Biochemist: The target is the CH-rich domain of Caenorhabditis elegans Upf1, or regulator of nonsense transcripts 1.

Its sequence is: EQKLPEHACRYCGISDPLCVAKCTVCRKWFCNSNDGTSGGHIVHHMVRSQHKEAYTHKDSPCGDTQLECYRCGSKNVFNLGFIPGKKDQVVVIICRTPCASIAFQNDDNWSPEDWKSVIAEKQLLSWIVNVPSEEQVARARKITATQAVRMEELWRDH

The starting design is a 94-residue minibinder: RRRRGLTIVFIRHTEPDGSRGILAVVFADSGRVWRIYVRIDDNDDYIVPREIEGRDGIYRQPEAVRASTFRDARDALRDAAERLLSGELKPEPQ

Predicted complex (target, then binder):
Amino acid sequence: EQKLPEHACRYCGISDPLCVAKCTVCRKWFCNSNDGTSGGHIVHHMVRSQHKEAYTHKDSPCGDTQLECYRCGSKNVFNLGFIPGKKDQVVVIICRTPCASIAFQNDDNWSPEDWKSVIAEKQLLSWIVNVPSEEQVARARKITATQAVRMEELWRDH
Amino acid sequence: RRRRGLTIVFIRHTEPDGSRGILAVVFADSGRVWRIYVRIDDNDDYIVPREIEGRDGIYRQPEAVRASTFRDARDALRDAAERLLSGELKPEPQ
Repeated sequence: EQKLPEHACRYCGISDPLCVAKCTVCRKWFCNSNDGTSGGHIVHHMVRSQHKEAYTHKDSPCGDTQLECYRCGSKNVFNLGFIPGKKDQVVVIICRTPCASIAFQNDDNWSPEDWKSVIAEKQLLSWIVNVPSEEQVARARKITATQAVRMEELWRDH
Repeated sequence: RRRRGLTIVFIRHTEPDGSRGILAVVFADSGRVWRIYVRIDDNDDYIVPREIEGRDGIYRQPEAVRASTFRDARDALRDAAERLLSGELKPEPQ
């Protein structure tokens, strides 16, 4: 029976558009809760599947958007980060290597040493994909890390 | 004087037709969010549009801005963000 929207997290069923991201390689959606796993469900999926690309929901702040480097378009989320501007409030999404080290050599507003990953504490940054509230997690399906790994193995074999 | 906490996040963006662009997401401390879809044309000019997407409707600037550098585009986007925060631009529902 299909009672959940397509964008519901494949591990736990949370479907709040602000709290989910799509793996663009396999098109499955995952939330940013870490309940039952060592990291956020989207990050856990990407590590276990070796998929590295994420897409935000159209109703999220970033909209219908593939996460990618401002300069080169790389989609590898494990190499993506941001550099906040020193002189203003402009932040660029940019890969650590090579773009962060070379893109702003003559610009004093952005420094490579200020680069920070879009993955913090094994979750996507909460302003990109919100972390579900405790209430949302309490209502969601419970899952263990072992179960999540088994689901990933089944998906890979098909 | 510090602005009211505006943050502009630049993400590379490809339009459905393959055109290059930049999505600028404007975050206010209030929780308000706007999206500005900047196009990059065949001459590598940045086109900052009149239309700005907000949750409560479309905001419209008086004119689009053509910028030949990333820095000039950034400056135009910062100006747009300040007009949004100050209330100079008003939403028009779709």

What is the site like?

Structural biologist: It is a target strand, Val90 to Ile93, with neighbouring loops. The binder's first strand pairs with it, while its second and third strands and a helix meet the loops. All structures and outcomes here are computed predictions, unverified by measurement.

Biochemist: With the start as our working design, is the binder improved by p.Thr14Lys?

Structural biologist: It appears not; predicted binding hardly changes. Thr14, on the binder's first strand, only grazes target Glu68, and lysine finds no lasting partner despite its opposite charge. We keep threonine.

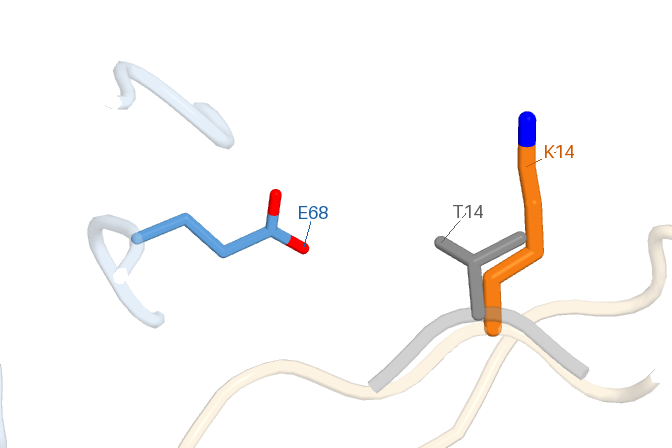
The p.Thr14Lys edit beside target Glu68, with the old side chain gray, the new one orange and the target blue. Each close-up shows one of several predicted models, with close polar atoms joined by dashes; the description keeps to bonds found in a majority of the models.

Biochemist: Does the p.Arg35Ile candidate enhance binding?

Structural biologist: No, predicted binding falls sharply. Arg35, on the binder's third strand, hydrogen-bonds to the backbone of target Ser60 and Pro61 and rests against Gly63. Isoleucine's side chain cannot make those bonds, which may be why this candidate has no reliable placement.

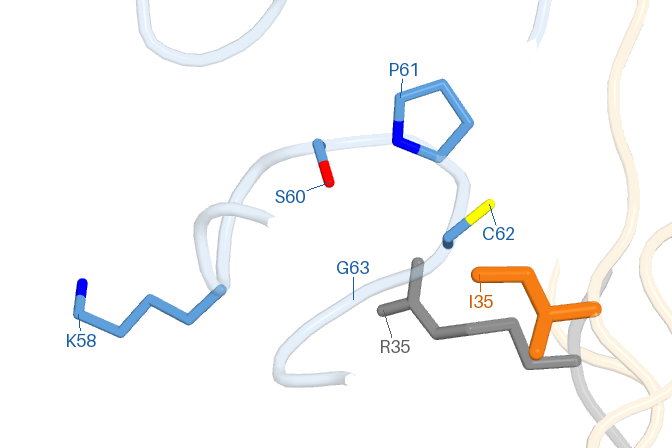
The p.Arg35Ile edit with target Ser60, Pro61 and Gly63.

Biochemist: If we make p.Arg3Gly, p.Ile8Asn, p.Phe10Ile and p.Phe70Val, do we lose affinity?

Structural biologist: Yes, predicted affinity probably falls. On the binder's first strand, Asn8 loses a backbone bond to target Gln89, and Ile10 trades target Val92 for Trp110. Binder Val70, in the helix, keeps target Tyr70 but loses Trp110. No single edit can be blamed.

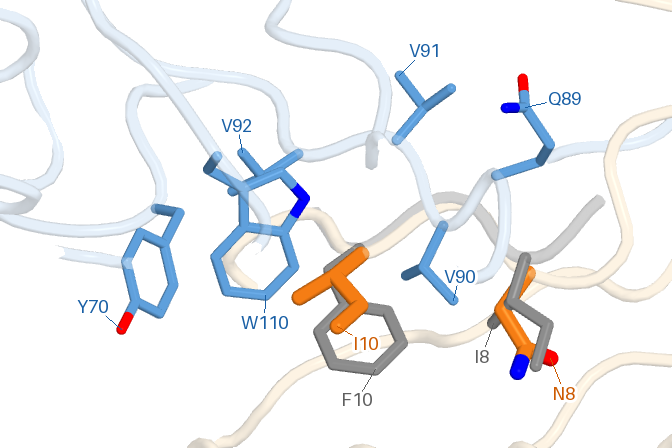
The p.Phe10Ile and p.Ile8Asn edits with target Gln89 to Val92 and Trp110.

Biochemist: Do p.Arg3Tyr, p.Ile8Tyr, p.Arg12Trp and p.Arg55Asn reduce how well the binder holds on?

Structural biologist: Yes, the modelled hold is greatly reduced, and no trustworthy arrangement emerges. Binder Arg12 and Arg55 normally hydrogen-bond to the target backbone, and Ile8 lies against target Val90. Lost bonds or added aromatic bulk could be responsible.

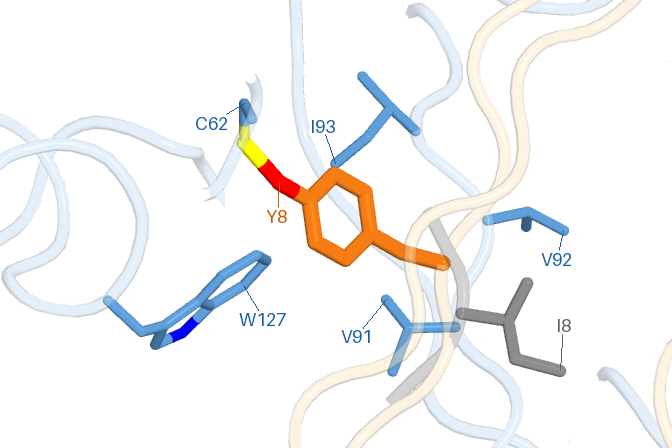
The p.Ile8Tyr edit near target Val91 to Ile93, with the old binder laid onto the new pose.

Biochemist: Is the binder improved by p.Arg12Val?

Structural biologist: It appears not; predicted binding worsens. Valine on the first strand still touches target Glu68 and Tyr70, but loses arginine's contact with target Gly73 and its hydrogen bond to the backbone of target Arg71. That loop seems to favor a long hydrogen-bond donor.

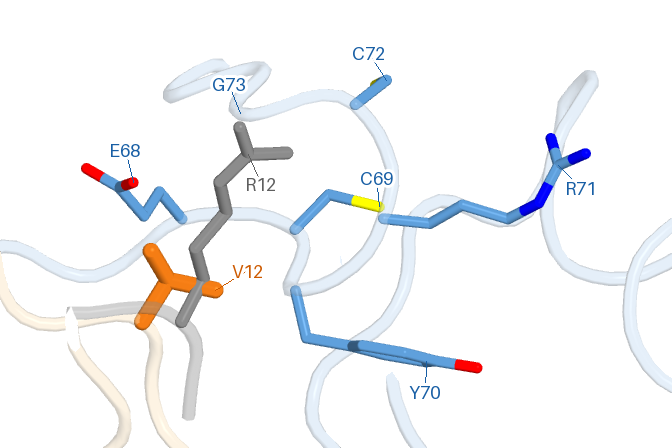
The p.Arg12Val edit with target Glu68 to Gly73.

Biochemist: Does p.Ile11Met enhance binding?

Structural biologist: Yes, predicted binding is greatly enhanced. Ile11, on the binder's first strand, touches target Cys62 and Thr65; methionine keeps Cys62 and reaches Leu67 and Ile93. Its longer, flexible chain plausibly fits this hydrophobic patch better. Binder His13 and Thr14 also gain hydrogen bonds to target Thr65 and Glu68, respectively. This becomes the working design.

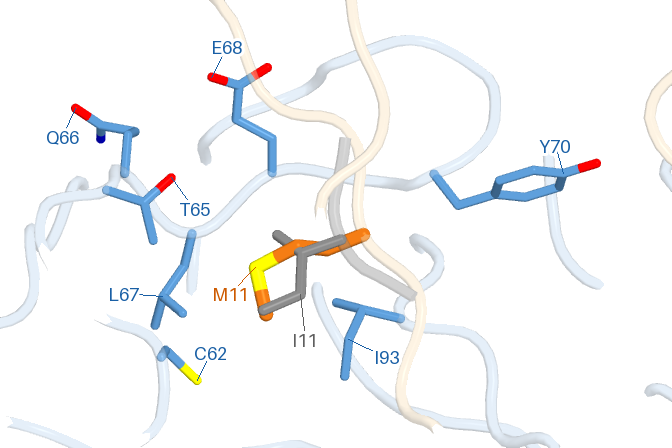
The p.Ile11Met edit with target Cys62, Thr65, Leu67 and Ile93.

Biochemist: If we make p.Val9Ile, do we lose affinity?

Structural biologist: Yes, computed affinity falls. Either first-strand residue meets target Ile93 and Trp127, but binder Met11 now loses target Cys62 and Leu67. The extra methyl group may disturb nearby packing in this setting.

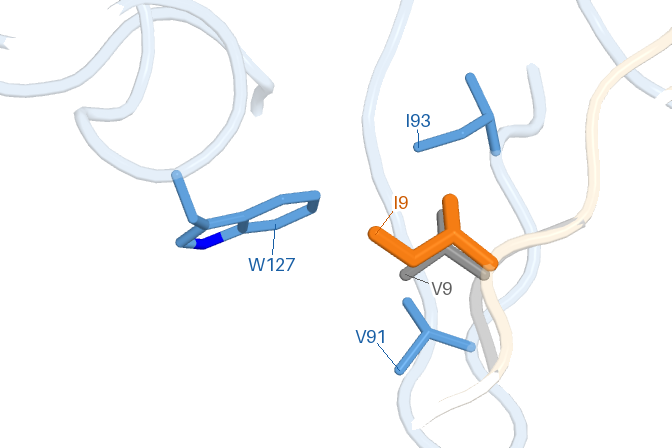
The p.Val9Ile edit with target Val91, Ile93 and Trp127.

Biochemist: Does p.Val9Ile together with p.Phe27Leu, p.Arg55Lys and p.Phe70Leu loosen the hold?

Structural biologist: No, the predicted hold is about the same. Binder Leu27 and Lys55 only brush target Pro61 and Asp59, while Leu70 in the helix adds target Phe104 and Trp110. Something apparently offsets the cost of p.Val9Ile, but no edit is singled out, and none carries forward.

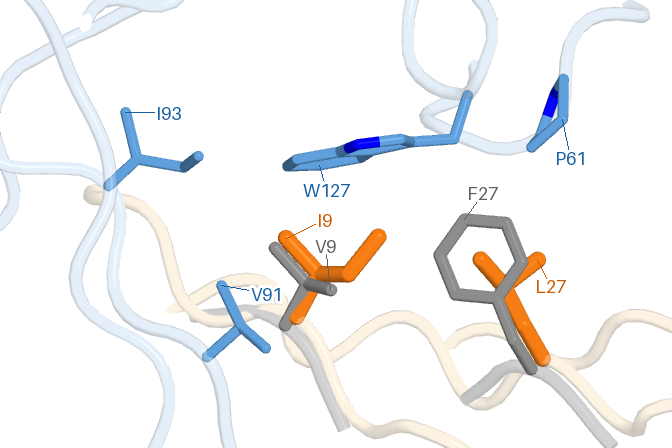
The p.Val9Ile and p.Phe27Leu edits with target Pro61, Ile93 and Trp127.

Biochemist: Is the binder improved by p.Val25Leu?

Structural biologist: It appears so in the predictions. This second-strand position touches target Cys62 either way, but binder Phe27 now meets Cys62 too, and binder Met11 shifts from there to target Thr65. The longer leucine may help the sheet settle against that loop. It joins the working design.

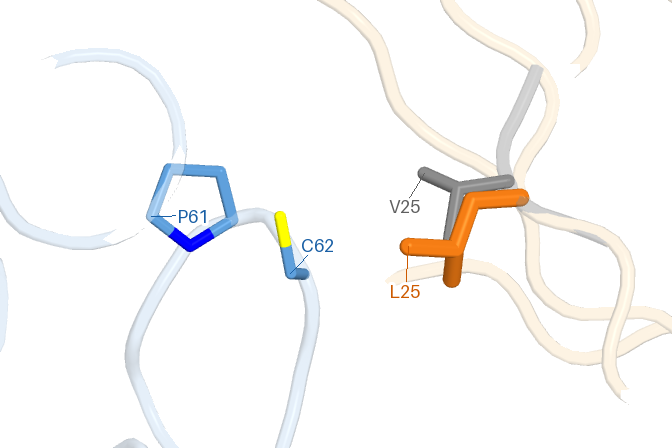
The p.Val25Leu edit with target Pro61 and Cys62.

Biochemist: Does the candidate with p.Thr7Met, p.Phe10Ile, p.Arg12Ile and p.Leu23His enhance binding?

Structural biologist: No, predicted binding is much weaker. Binder Ile12 retains only target Tyr70 among arginine's partners, and binder Met11 loses target Leu67. New hydrogen bonds from His23, on the binder's second strand, to target Cys62 and Thr65 apparently cannot compensate, though the edits' effects are entangled.

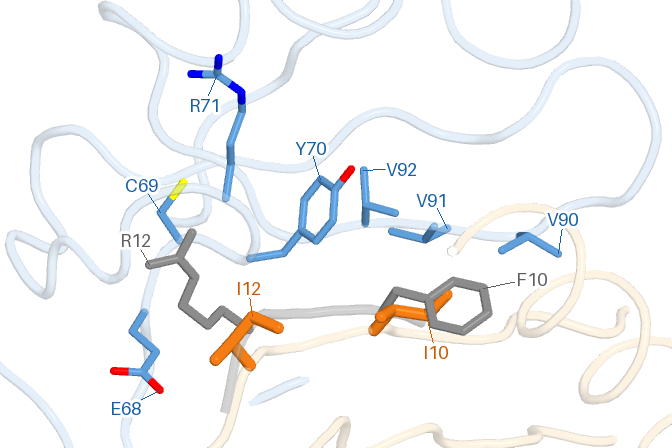
The p.Phe10Ile and p.Arg12Ile edits with target Glu68 to Arg71 and Val90 to Val92.

Biochemist: If we make p.Ile8Asp, p.Phe10Tyr, p.Met11Lys and p.Arg12Leu, do we lose affinity?

Structural biologist: Yes, expected affinity falls steeply, and the binder cannot be placed with confidence. These first-strand edits put charges where methionine meets target Leu67 and Ile93 and where isoleucine pairs with the target strand. Burying charge is costly, but the other edits may contribute too.

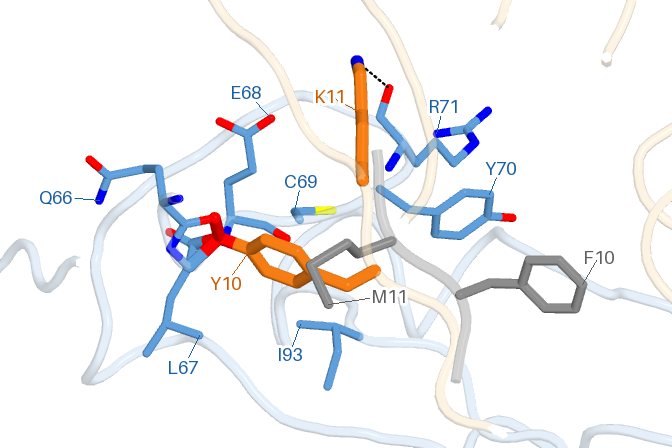
The p.Phe10Tyr and p.Met11Lys edits with target Leu67, Tyr70 and Ile93.

Biochemist: Does p.Phe10Trp reduce the binder's hold?

Structural biologist: Yes, the modelled hold is reduced. Tryptophan preserves strand pairing and adds contacts with target Tyr70 and Val92. However, binder Arg74 loses target Trp110, and binder Arg78 loses its salt bridge to target Asp88. The larger ring may nudge the helix that carries both arginines.

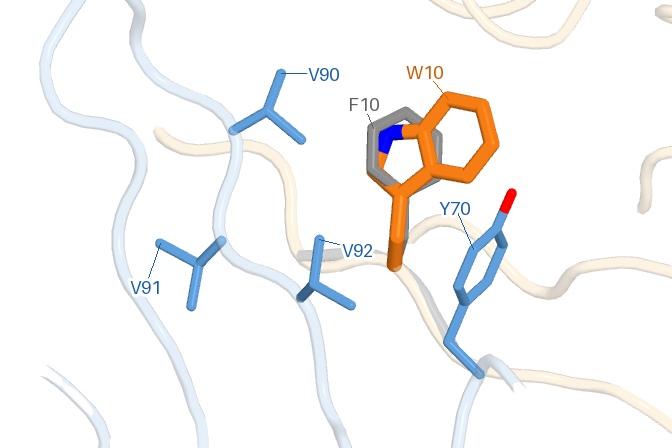
The p.Phe10Trp edit with target Tyr70, Val90 and Val92.

Biochemist: Is the binder improved by p.Leu6Ala, p.Phe10Ile, p.Ile22Leu and p.Arg78Ile?

Structural biologist: It appears so, with a slight predicted gain. Binder Ile78 replaces the salt bridge with packing against target Asp88, Gln89 and Val90. Binder Ile10 keeps the strand pairing, while Ala6 and Leu22 merely skim the target. The credit belongs to the set, and all four enter the working design.

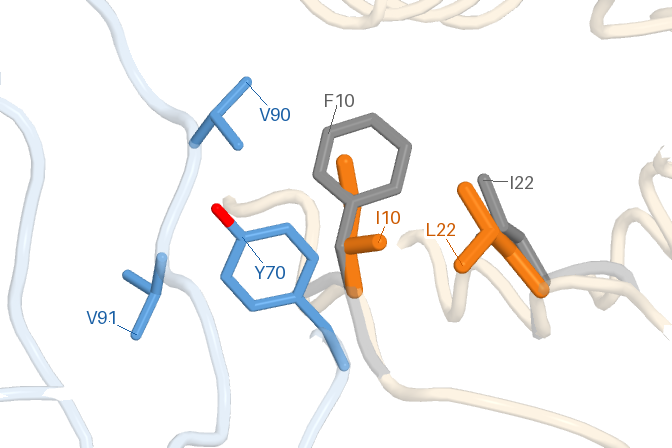
The p.Phe10Ile and p.Ile22Leu edits with target Tyr70, Val90 and Val91.

Biochemist: Does p.Arg3Leu enhance binding?

Structural biologist: Yes, it slightly enhances predicted binding, and it carries forward. Both residues, in a binder loop, lie against target Gln89. Binder Leu23 picks up target Thr65, but the contacts offer no clear explanation.

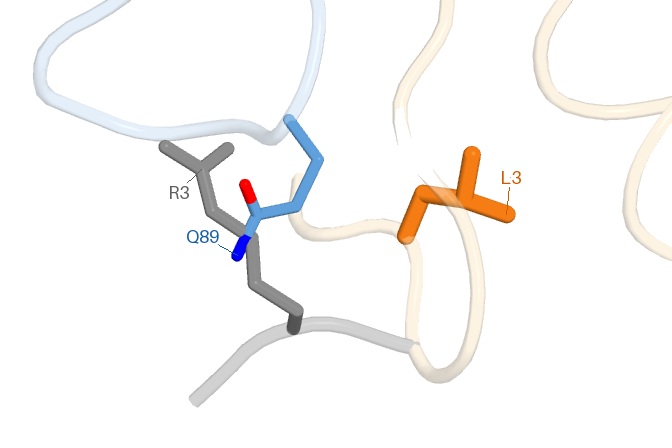
The p.Arg3Leu edit beside target Gln89, with the old binder laid onto the new pose.

Biochemist: If we make p.His13Lys, do we lose affinity?

Structural biologist: Yes, computed affinity dips slightly. His13, on the binder's first strand, hardly reaches target Glu68. Lysine leans on target Thr65 while binder Met11 and Leu23 lose that contact, so it may displace more useful packing.

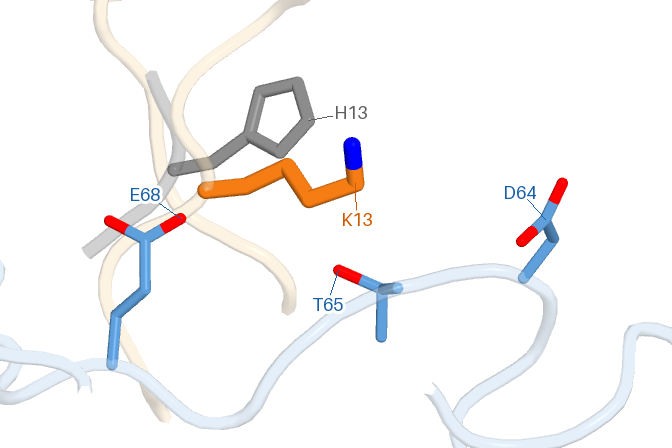
The p.His13Lys edit with target Asp64, Thr65 and Glu68.

Biochemist: Do p.Leu3Ser, p.Ile8Met, p.Ile10Gln and p.Val33Ile weaken the hold?

Structural biologist: Yes, the predicted hold is far weaker. Strand pairing survives, but binder Ser3 loses target Gln89, binder Gln10 trades target Val90 for Val92, and binder Met11 loses target Leu67. Polar glutamine may sit poorly among valines, although its effect is not isolated.

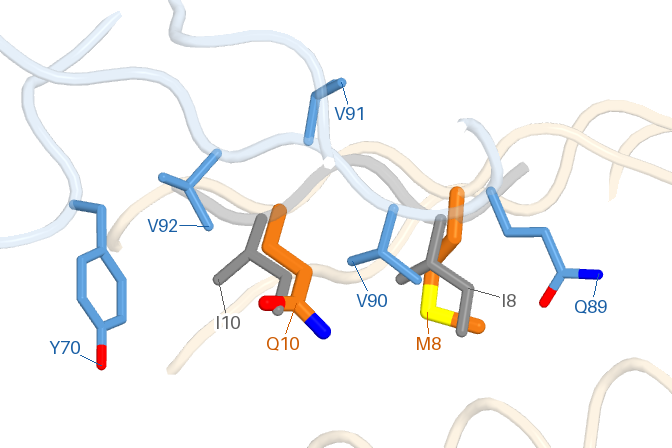
The p.Ile10Gln and p.Ile8Met edits with target Gln89 to Val92.

Biochemist: Is the binder improved by p.Arg55Pro?

Structural biologist: It appears not; predicted binding is essentially unchanged. Proline removes this binder loop's hydrogen bond to the backbone of target Ser60, suggesting that the bond is dispensable. The working design keeps arginine.

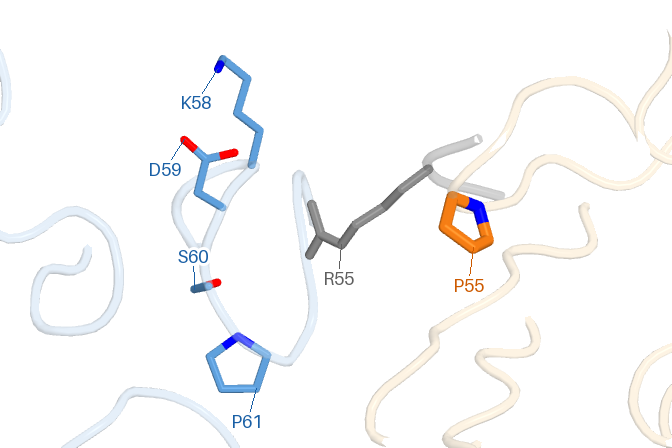
The p.Arg55Pro edit with target Lys58 to Pro61.

Biochemist: Does p.Phe27Ile enhance binding?

Structural biologist: No, modelled binding is about the same, so phenylalanine stays. This second-strand position loses target Pro61, but binder Leu25 and Arg35 pick up contacts with that proline, perhaps compensating.

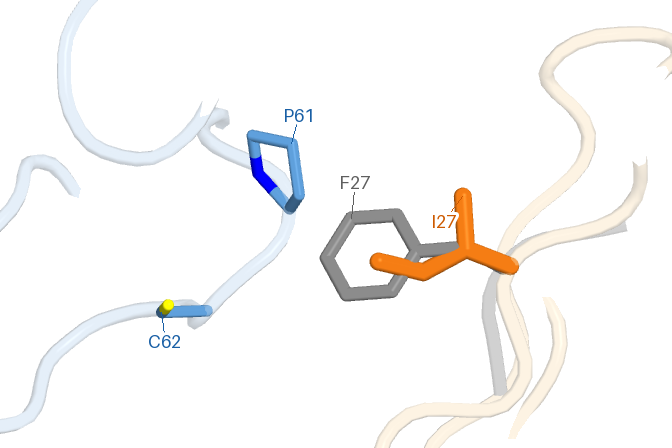
The p.Phe27Ile edit with target Pro61 and Cys62.

Biochemist: Which candidate is best overall?

Structural biologist: The working design carrying p.Arg3Leu, p.Leu6Ala, p.Phe10Ile, p.Ile11Met, p.Ile22Leu, p.Val25Leu and p.Arg78Ile. It is predicted to bind far better than the start, with a confidently modelled interface.

Its sequence is: RRLRGATIVIMRHTEPDGSRGLLALVFADSGRVWRIYVRIDDNDDYIVPREIEGRDGIYRQPEAVRASTFRDARDALIDAAERLLSGELKPEPQ

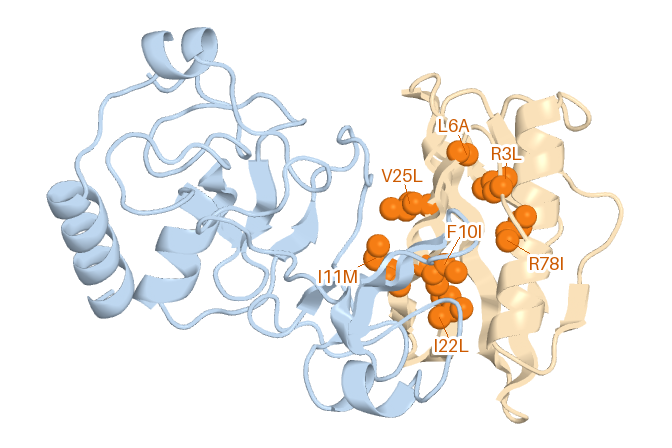
The final complex, with the target pale blue, the binder pale orange and side chains that differ from the start as orange spheres.

Biochemist: What does this target want from a binder?

Structural biologist: The predictions favor a strand whose positions 8 and 10 make backbone bonds to target Gln89, Val91 and Ile93, with hydrophobic side chains over Val90. Methionine at binder position 11, reaching target Leu67 and Ile93, gives the largest single gain, and leucine at binder position 25 helps beside target Cys62.

They also favor arginines at binder positions 12 and 35, which donate hydrogen bonds to the target's loop backbones. From the binder's helix, Phe70 meets target Tyr70, Val92 and Trp110, while binder Arg71 and Arg74 form salt bridges with target Asp107 and Asp88, though none of these helix positions is tested alone. Binder positions 14, 27 and 55 look more tolerant.

In the binder, the predictions argue against short hydrophobic replacements at 12 or 35, tryptophan at 10, isoleucine alone at 9 and, mildly, lysine at 13. Polar or charged residues at 8, 10 and 11 also look unfavorable, though that evidence comes only from combined edits.